# Minibinder variants against the UPF0301 protein DBW59_00230

The target was the bacterial UPF0301 protein DBW59_00230.

Target sequence: MNSLKNKLLVAMPNMTDPYFAESVVLLCEDSDDGVLGLIINKPISQMKVVGAGLKNKFFKDLISESEKIYFGGPVMLHEACVLSEKDNSNILFDISEKIKLSNDLDLIQKILFDDKDPKNTKLIFGHAAWDSDQLQNEIKRGDWLIYNNTEHIFNTSPKLIWGSLIKSFGLDQLNITGVGGVS

Starting binder sequence: DEIKEMIKEFVKYLKGVTEEQAEKGAKIRFVLLIINGAIKANDENVEEAFKKFKKVFMKYWKELQ

The two are predicted to dock like this:
Amino acid sequence: MNSLKNKLLVAMPNMTDPYFAESVVLLCEDSDDGVLGLIINKPISQMKVVGAGLKNKFFKDLISESEKIYFGGPVMLHEACVLSEKDNSNILFDISEKIKLSNDLDLIQKILFDDKDPKNTKLIFGHAAWDSDQLQNEIKRGDWLIYNNTEHIFNTSPKLIWGSLIKSFGLDQLNITGVGGVS
Amino acid sequence: DEIKEMIKEFVKYLKGVTEEQAEKGAKIRFVLLIINGAIKANDENVEEAFKKFKKVFMKYWKELQ
């Protein structure tokens, strides 16, 4: 069985799920026990508030203070990890030779509170999880494209990653407005 | 009280920080709880909801120190 570990799930343009629309997900583990993923292109400061719909200035100012933090998915939002290209001593596990996942407290606090970000790091809260069957069904029904190269994680601005990958599949011209328009 | 348990798990990332830094952590955690729907707030009550949340958050953070 070919694992999907270290591959990107790219949400199809017609995906409307509030957490996953226009998302790019790095698959960190793919085993019989399930699939673990991290959304890598959604800073929480740039997310719309799902379920609350808040447009209040106080809340917007509050969100802006979180601009260095990523929403990795809806599962266990209290848990943090750091995605990086660096080797570090407290690696949770390797996603690839280049990409590491860590929960080092000193690194987490440095990203949270220091003025300068470490190079090629993302502090991520929460994750996405699938049963293996669930992910395969979502792929079969066309919810996700698979992209094998992870260079965009750190080399492309988060807000541009999804559009860049969609364009690479030739889907940026796709009009998903309805059935009546094309029949 | 589900919120209290969620606070306890998060404040562990804030061990040894300043009070100002802990207050930034409270802001981050509150936003995360709004995003996943664990805290229900609207445009009229969000500031009051945060004030209540911050009070509880800072209590648990101080107890950890």

All structures and outcomes below come from modelling and are plausible predictions that no experiment has tested.

## Variant 1: R29L, Y60K

The starting binder was the first template, the design against which a variant was compared. Its Arg29, in helix 2, lay against target His78, while Tyr60, in helix 3, had no stable contact with the target.

The variant was predicted to bind better and became the template. Leu29 kept the His78 contact, binder Met6 now joined it, and Lys60 stayed off the interface. Removing a long, charged side chain may have eased packing around the histidine, although a contribution from Y60K could not be excluded.

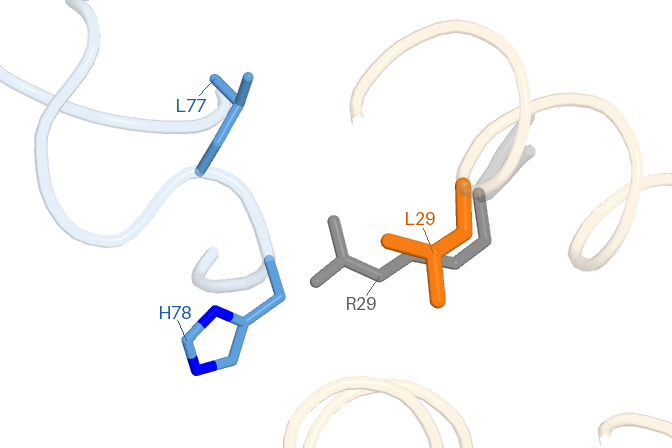
R29L beside target Leu77 and His78, with the old side chain in gray, the new one in orange and target residues in blue. Each close-up shows one of several predicted models, with close polar atoms joined by dashes; the text counts only contacts that most of the models share.

## Variant 2: K27L, I34T, N42Y, E47K

In binder helix 2, Lys27 lay along target Leu62 and formed a salt bridge with Glu65, and Ile34 met target Phe59. Binder Asn42, in a loop, grazed target Leu54, and Glu47, in helix 3, rested on target Phe58.

Together, the replacements were predicted to weaken binding greatly. No reliable binding arrangement emerged, so new contacts could not be assigned. Leucine cannot form the salt bridge, and threonine brings a hydroxyl to a hydrophobic contact; either might have contributed.

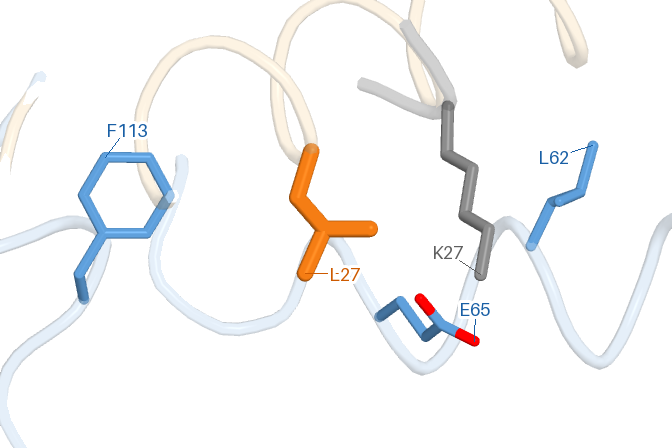
K27L, overlaid on the template's pose, with target Leu62, Glu65 and Phe113.

## Variant 3: E9K, Y13R, K15M, L32W

In binder helix 1, Glu9 touched target His78, while Tyr13 contacted target Glu79, Ala80 and Ile108 and hydrogen-bonded to the Ala80 backbone. The backbones of binder Tyr13 and Lys15 bonded to target Gln109. Binder Leu32 sat against target Ile44, Leu77 and Phe125.

This variant was predicted to bind far worse. Arg13 kept the hydrogen bonds and formed a salt bridge with Glu79 but lost Ile108, Lys9 only brushed Glu79, and Met15 kept its backbone bond. Trp32 left Leu77 and reached target Phe71, Met76 and Gly126, while binder positions 6, 9, 10 and 29 all lost His78. The bulky indole may have displaced that patch, at a cost the new contacts did not repay.

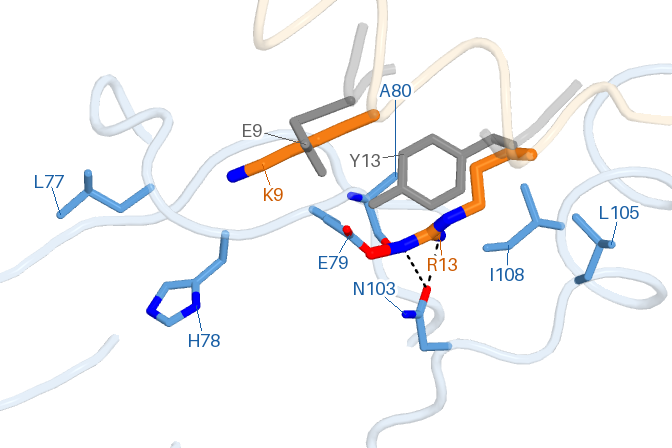
Y13R and E9K with target His78, Glu79, Ala80, Leu105 and Ile108.

## Variant 4: E9A, F10Y, L29G, F50Y

Binder Glu9, Phe10 and Leu29 surrounded target His78, with Phe10 also reaching target Phe125. Binder Phe50, in helix 3, contacted target Phe58 and Leu62.

Predicted binding was essentially unchanged, and the template was retained. Ala9 and both tyrosines preserved the old contacts, as suits a swap of one aromatic ring for another at 10 and 50. Gly29 lost His78, suggesting that the leucine's own contact was dispensable.

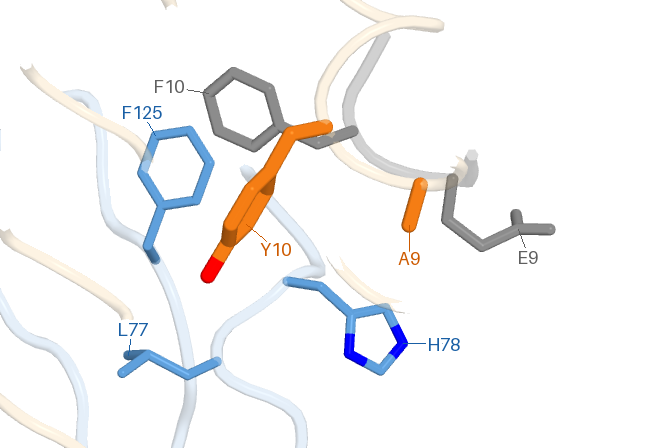
F10Y and E9A with target Leu77, His78 and Phe125.

## Variant 5: M6L, N36Q

Binder Met6, in helix 1, touched target His78, and binder Asn36, in helix 2, touched target Leu77.

The pair was computed to be neutral and was not kept. Leu6 and Gln36 had the same partners as before, probably because each retained the general character of the residue it replaced.

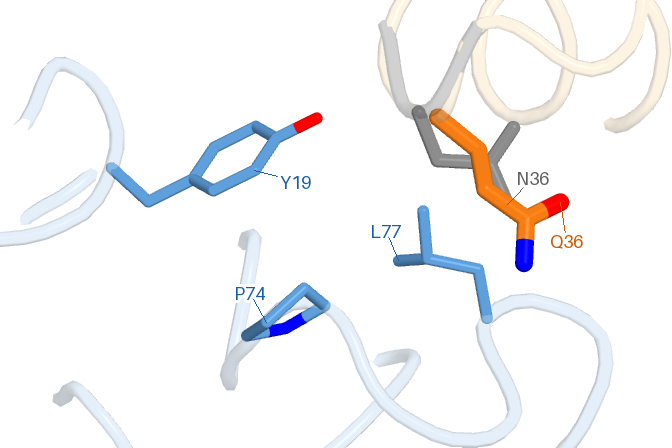
N36Q with target Tyr19, Pro74 and Leu77.

## Variant 6: K12G, I34V, K52E, L64A

Binder Lys12, in helix 1, skimmed target Leu105, and binder Ile34 rested on target Phe59. Lys52 and Leu64, in binder helix 3, made no lasting target contact.

The variant was predicted to bind about as well as the template, which stayed in place. Val34 still reached Phe59, so a smaller branched hydrophobic residue appeared sufficient, and the other replaced positions remained peripheral. Binder Glu9 gained a hydrogen bond to target His78 but approached the like-charged Glu79, effects that may have offset each other.

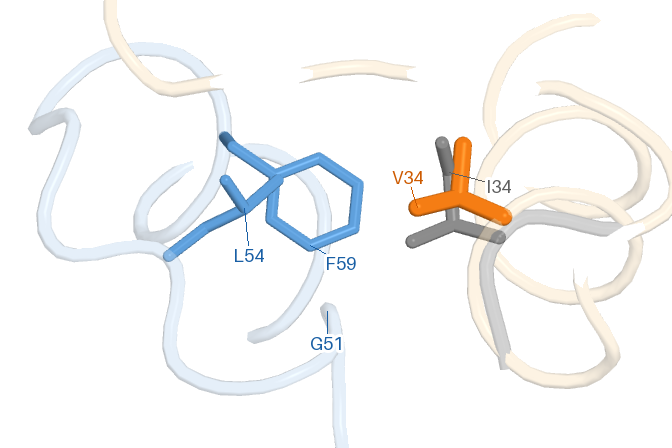
I34V with target Gly51, Leu54 and Phe59.

## Variant 7: Q21N, I28H

In binder helix 2, Gln21 lay against target Phe113, and Ile28 against target Ile69.

No appreciable change in binding was predicted, and neither replacement was adopted. Both contacts survived, and His28 added a hydrogen bond to target Ser66. That gain was possibly cancelled nearby, where binder Lys24 lost its bond to the target Leu112 backbone and Lys27 packed less closely with target Glu65.

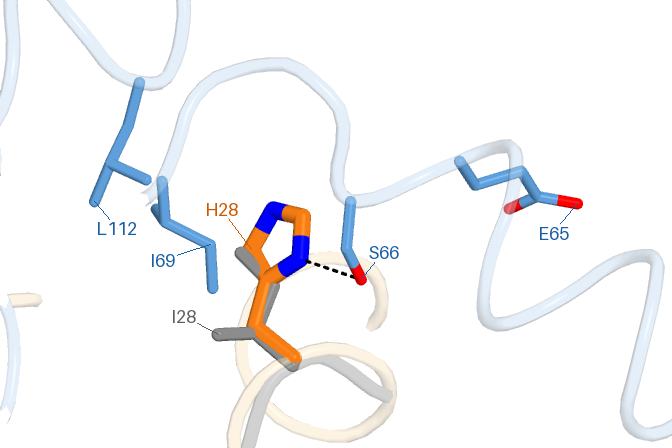
I28H with target Glu65, Ser66, Ile69 and Leu112.

## Variant 8: K27Y, N36Y

Binder Lys27 spanned target Leu62 and Glu65, pairing with the latter's charge, while binder Asn36 adjoined target Leu77.

Placing tyrosine at both positions was computed to be highly unfavorable. The complex could not be modelled with confidence. As in variant 2, the positive charge at 27 was gone, making the lost salt bridge a plausible cause, though a large ring at 36 might also have fitted poorly.

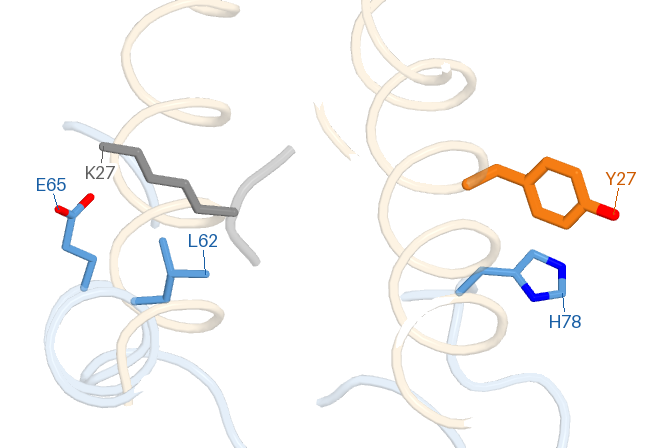
K27Y, superimposed on the template's pose, with target Leu62, Glu65 and His78.

## Variant 9: E9T, F10S

These neighbors in binder helix 1 both touched target His78, and Phe10 also lay on target Phe125.

The replacements were predicted to weaken binding. Thr9 stayed on His78, whereas Ser10 traded the ring's packing for a hydrogen bond to the His78 backbone. Since Ala9 and Tyr10 had been tolerated, the loss of the aromatic ring was the likelier cause.

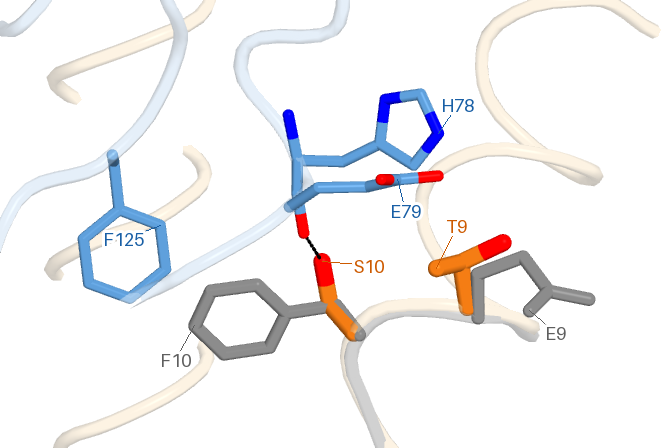
F10S and E9T with target His78, Glu79 and Phe125.

## Variant 10: L32M, E47Y

Binder Leu32 occupied the hydrophobic patch of target Ile44, Leu77 and Phe125, and binder Glu47 bordered target Phe58.

Computed binding stayed about level, so the template stood. Met32 reproduced the leucine's contacts, presumably because it is flexible and of similar size. Tyr47 remained on Phe58, with no evident benefit from pairing the rings.

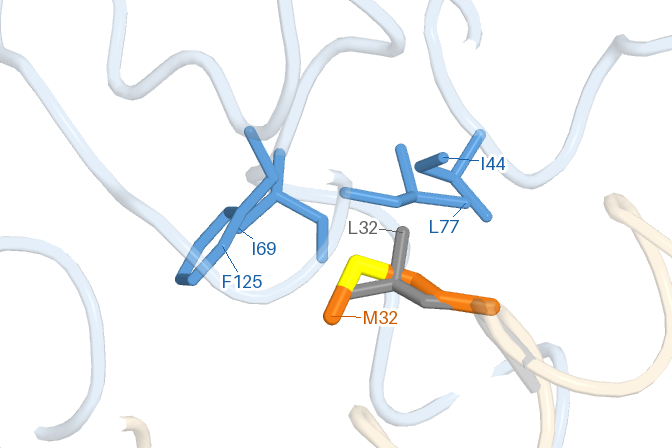
L32M with target Ile44, Ile69, Leu77 and Phe125.

## Variant 11: Y13V, I28Q

Binder Tyr13 contacted target Glu79, Ala80 and Ile108, with hydrogen bonds to the Ala80 backbone and Gln109. Binder Ile28 touched target Ile69.

The variant was predicted to bind worse. Val13 retained only Ile108 and its backbone bond to Gln109. Gln28 contacted target Ser66 and Ile69, and binder Lys24 and Lys27 lost the same contacts as in variant 7. Because that variant had been neutral, the shortened reach at 13 was the more probable explanation.

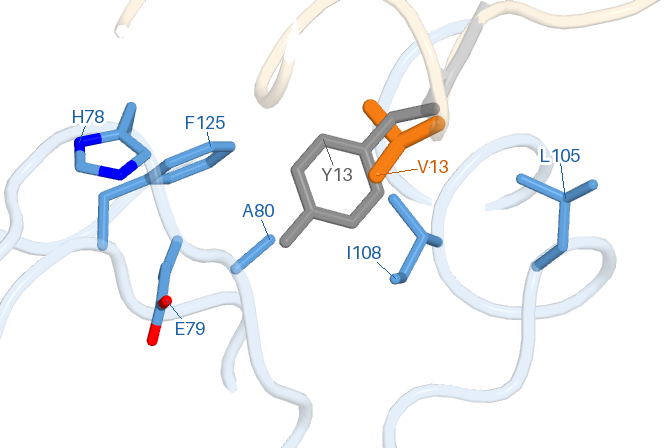
Y13V with target Glu79, Ala80, Leu105 and Ile108.

## Variant 12: D1S, M6Q, L33Y, K51E

Of these binder residues, only Met6 had a steady partner, target His78. Asp1 lay at the amino terminus, Leu33 in helix 2 and Lys51 in helix 3.

This set was predicted to strengthen binding and became the new template. Gln6 kept the His78 contact, Tyr33 just reached the same histidine, and Ser1 and Glu51 stayed clear of the target. Such small contact changes did not explain the gain, and no single replacement could be credited.

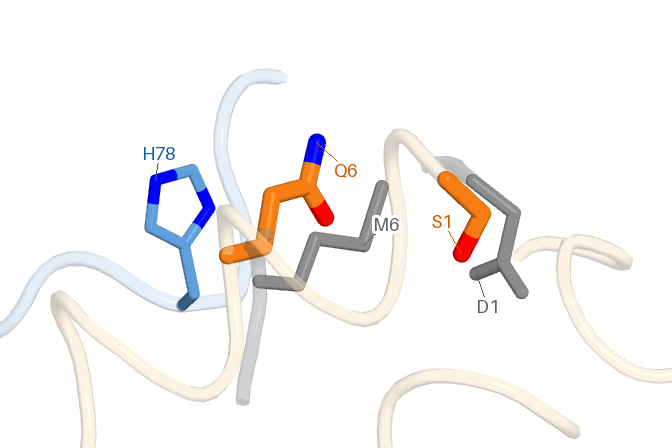
M6Q and D1S, with target His78.

## Variant 13: K15R, F50W

Lys15, in the loop after binder helix 1, bonded to target Gln109 through its backbone. Binder Phe50 leaned on target Phe58 and Leu62.

The variant was predicted to match the template and was set aside. Arg15 kept the backbone bond, and Trp50 kept the same partners. That site apparently had room for a larger ring without rewarding it.

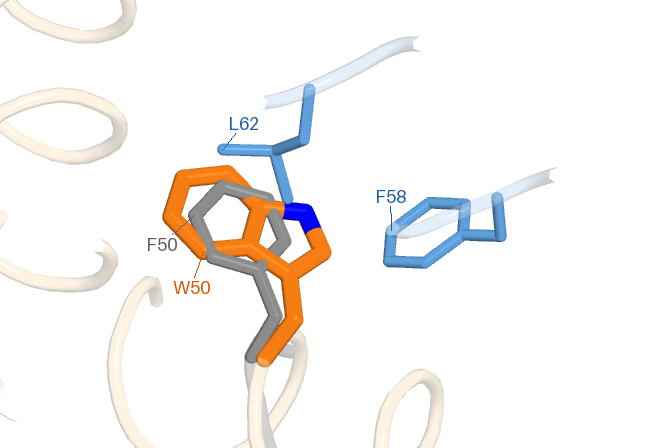
F50W with target Phe58 and Leu62.

## Variant 14: V17L, Q21V, K27H, N36M

Binder Val17, in a loop, and Gln21 both contacted target Phe113. Binder Lys27 made the salt bridge with target Glu65, and Asn36 met target Leu77.

Much weaker binding was predicted, and the variant found no dependable placement on the target. Histidine is shorter than lysine and mostly uncharged, so loss of the salt bridge was again a candidate. As in variant 8, however, position 36 had also lost its amide, and the effects could not be separated.

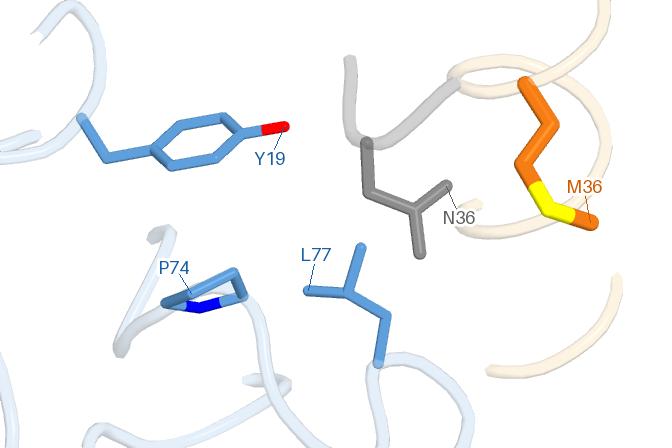
N36M, overlaid on the template's pose, with target Tyr19, Pro74 and Leu77.

## Variant 15: K15L, Q21M, K27R, L32A

Binder Lys15 bonded to target Gln109, Gln21 touched target Phe113, and Lys27 engaged target Leu62 and Glu65. Binder Leu32 lay among target Ile44, Leu77 and Phe125.

The combination was computed to be unfavorable. Leu15, Met21 and Arg27 preserved their predecessors' contacts, including the salt bridge, although binder Val17 slipped off Phe113. Ala32 reached only Leu77, and binder Ile28 now touched Phe125. An underfilled hydrophobic patch at 32 probably accounted for the decline.

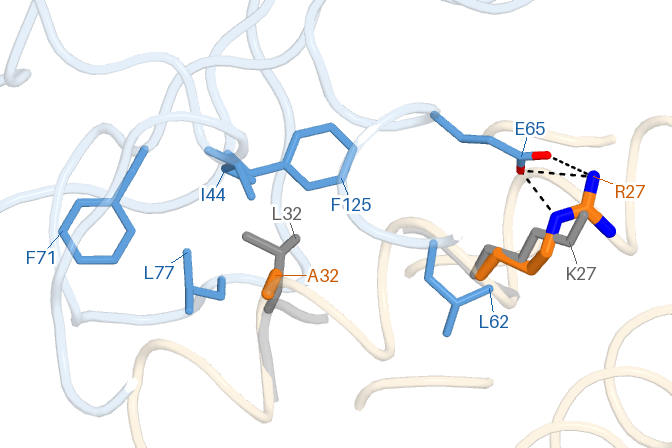
L32A and K27R with target Ile44, Leu62, Glu65, Leu77 and Phe125.

## Variant 16: K15E, E47D

Binder Lys15 contributed its backbone bond to target Gln109, and binder Glu47 lay beside target Phe58.

The replacements had little effect on predicted binding and were not carried forward. Both contacts persisted. Charge reversal at 15 was likely tolerated because the bond did not involve the side chain.

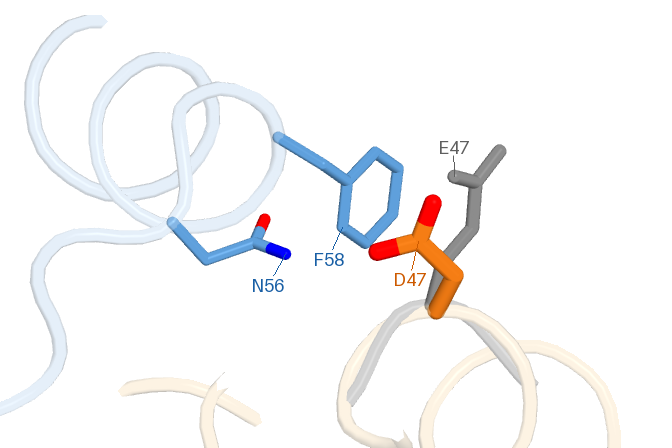
E47D with target Asn56 and Phe58.

## Final design

The best design was variant 12, carrying D1S, M6Q, R29L, L33Y, K51E and Y60K. It was predicted to bind far better than the starting binder, with a confidently modelled interface.

Final binder sequence: SEIKEQIKEFVKYLKGVTEEQAEKGAKILFVLYIINGAIKANDENVEEAFEKFKKVFMKKWKELQ

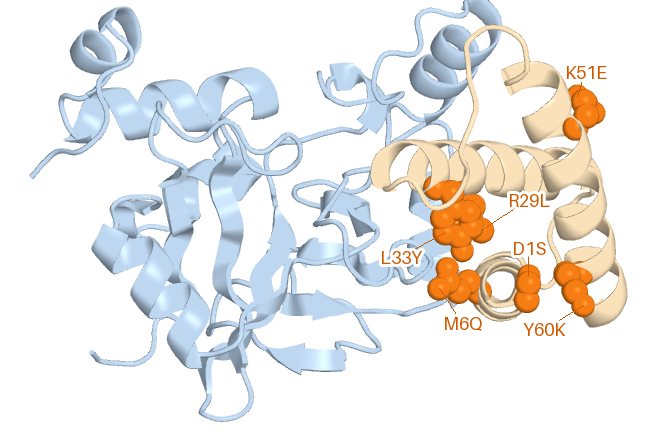
The final complex, with the target in pale blue, the binder in pale orange and side chains that differ from the start as orange spheres.

## What the predictions favored

Although no replacement was tested alone, the predictions favored a medium-sized hydrophobic residue, leucine or methionine, at binder position 32 against target Ile44, Leu77 and Phe125. They also favored an aromatic ring at 10 against target His78 and Phe125, tyrosine at 13 reaching target Ala80 and Ile108, and a long cationic residue at 27 paired with target Glu65.

Hydrophobic binder residues 30, 31, 34, 35 and 46, with an aromatic at 50, covered the target surface around Met47, Phe58, Phe59 and Leu62. Binder Leu14 and Val17 contacted target Phe113, and binder Asp43 hydrogen-bonded to the target loop at Lys55 and Asn56. Several of these were never varied, so their importance rested on contacts alone. Binder positions 6, 15 and 47 accepted varied side chains.

The predictions argued against alanine or tryptophan at 32, serine at 10, valine or arginine at 13, an uncharged residue at 27 and, less separably, a bulky non-amide residue at 36. Added hydrogen bonds or salt bridges did not appear to compensate for lost packing.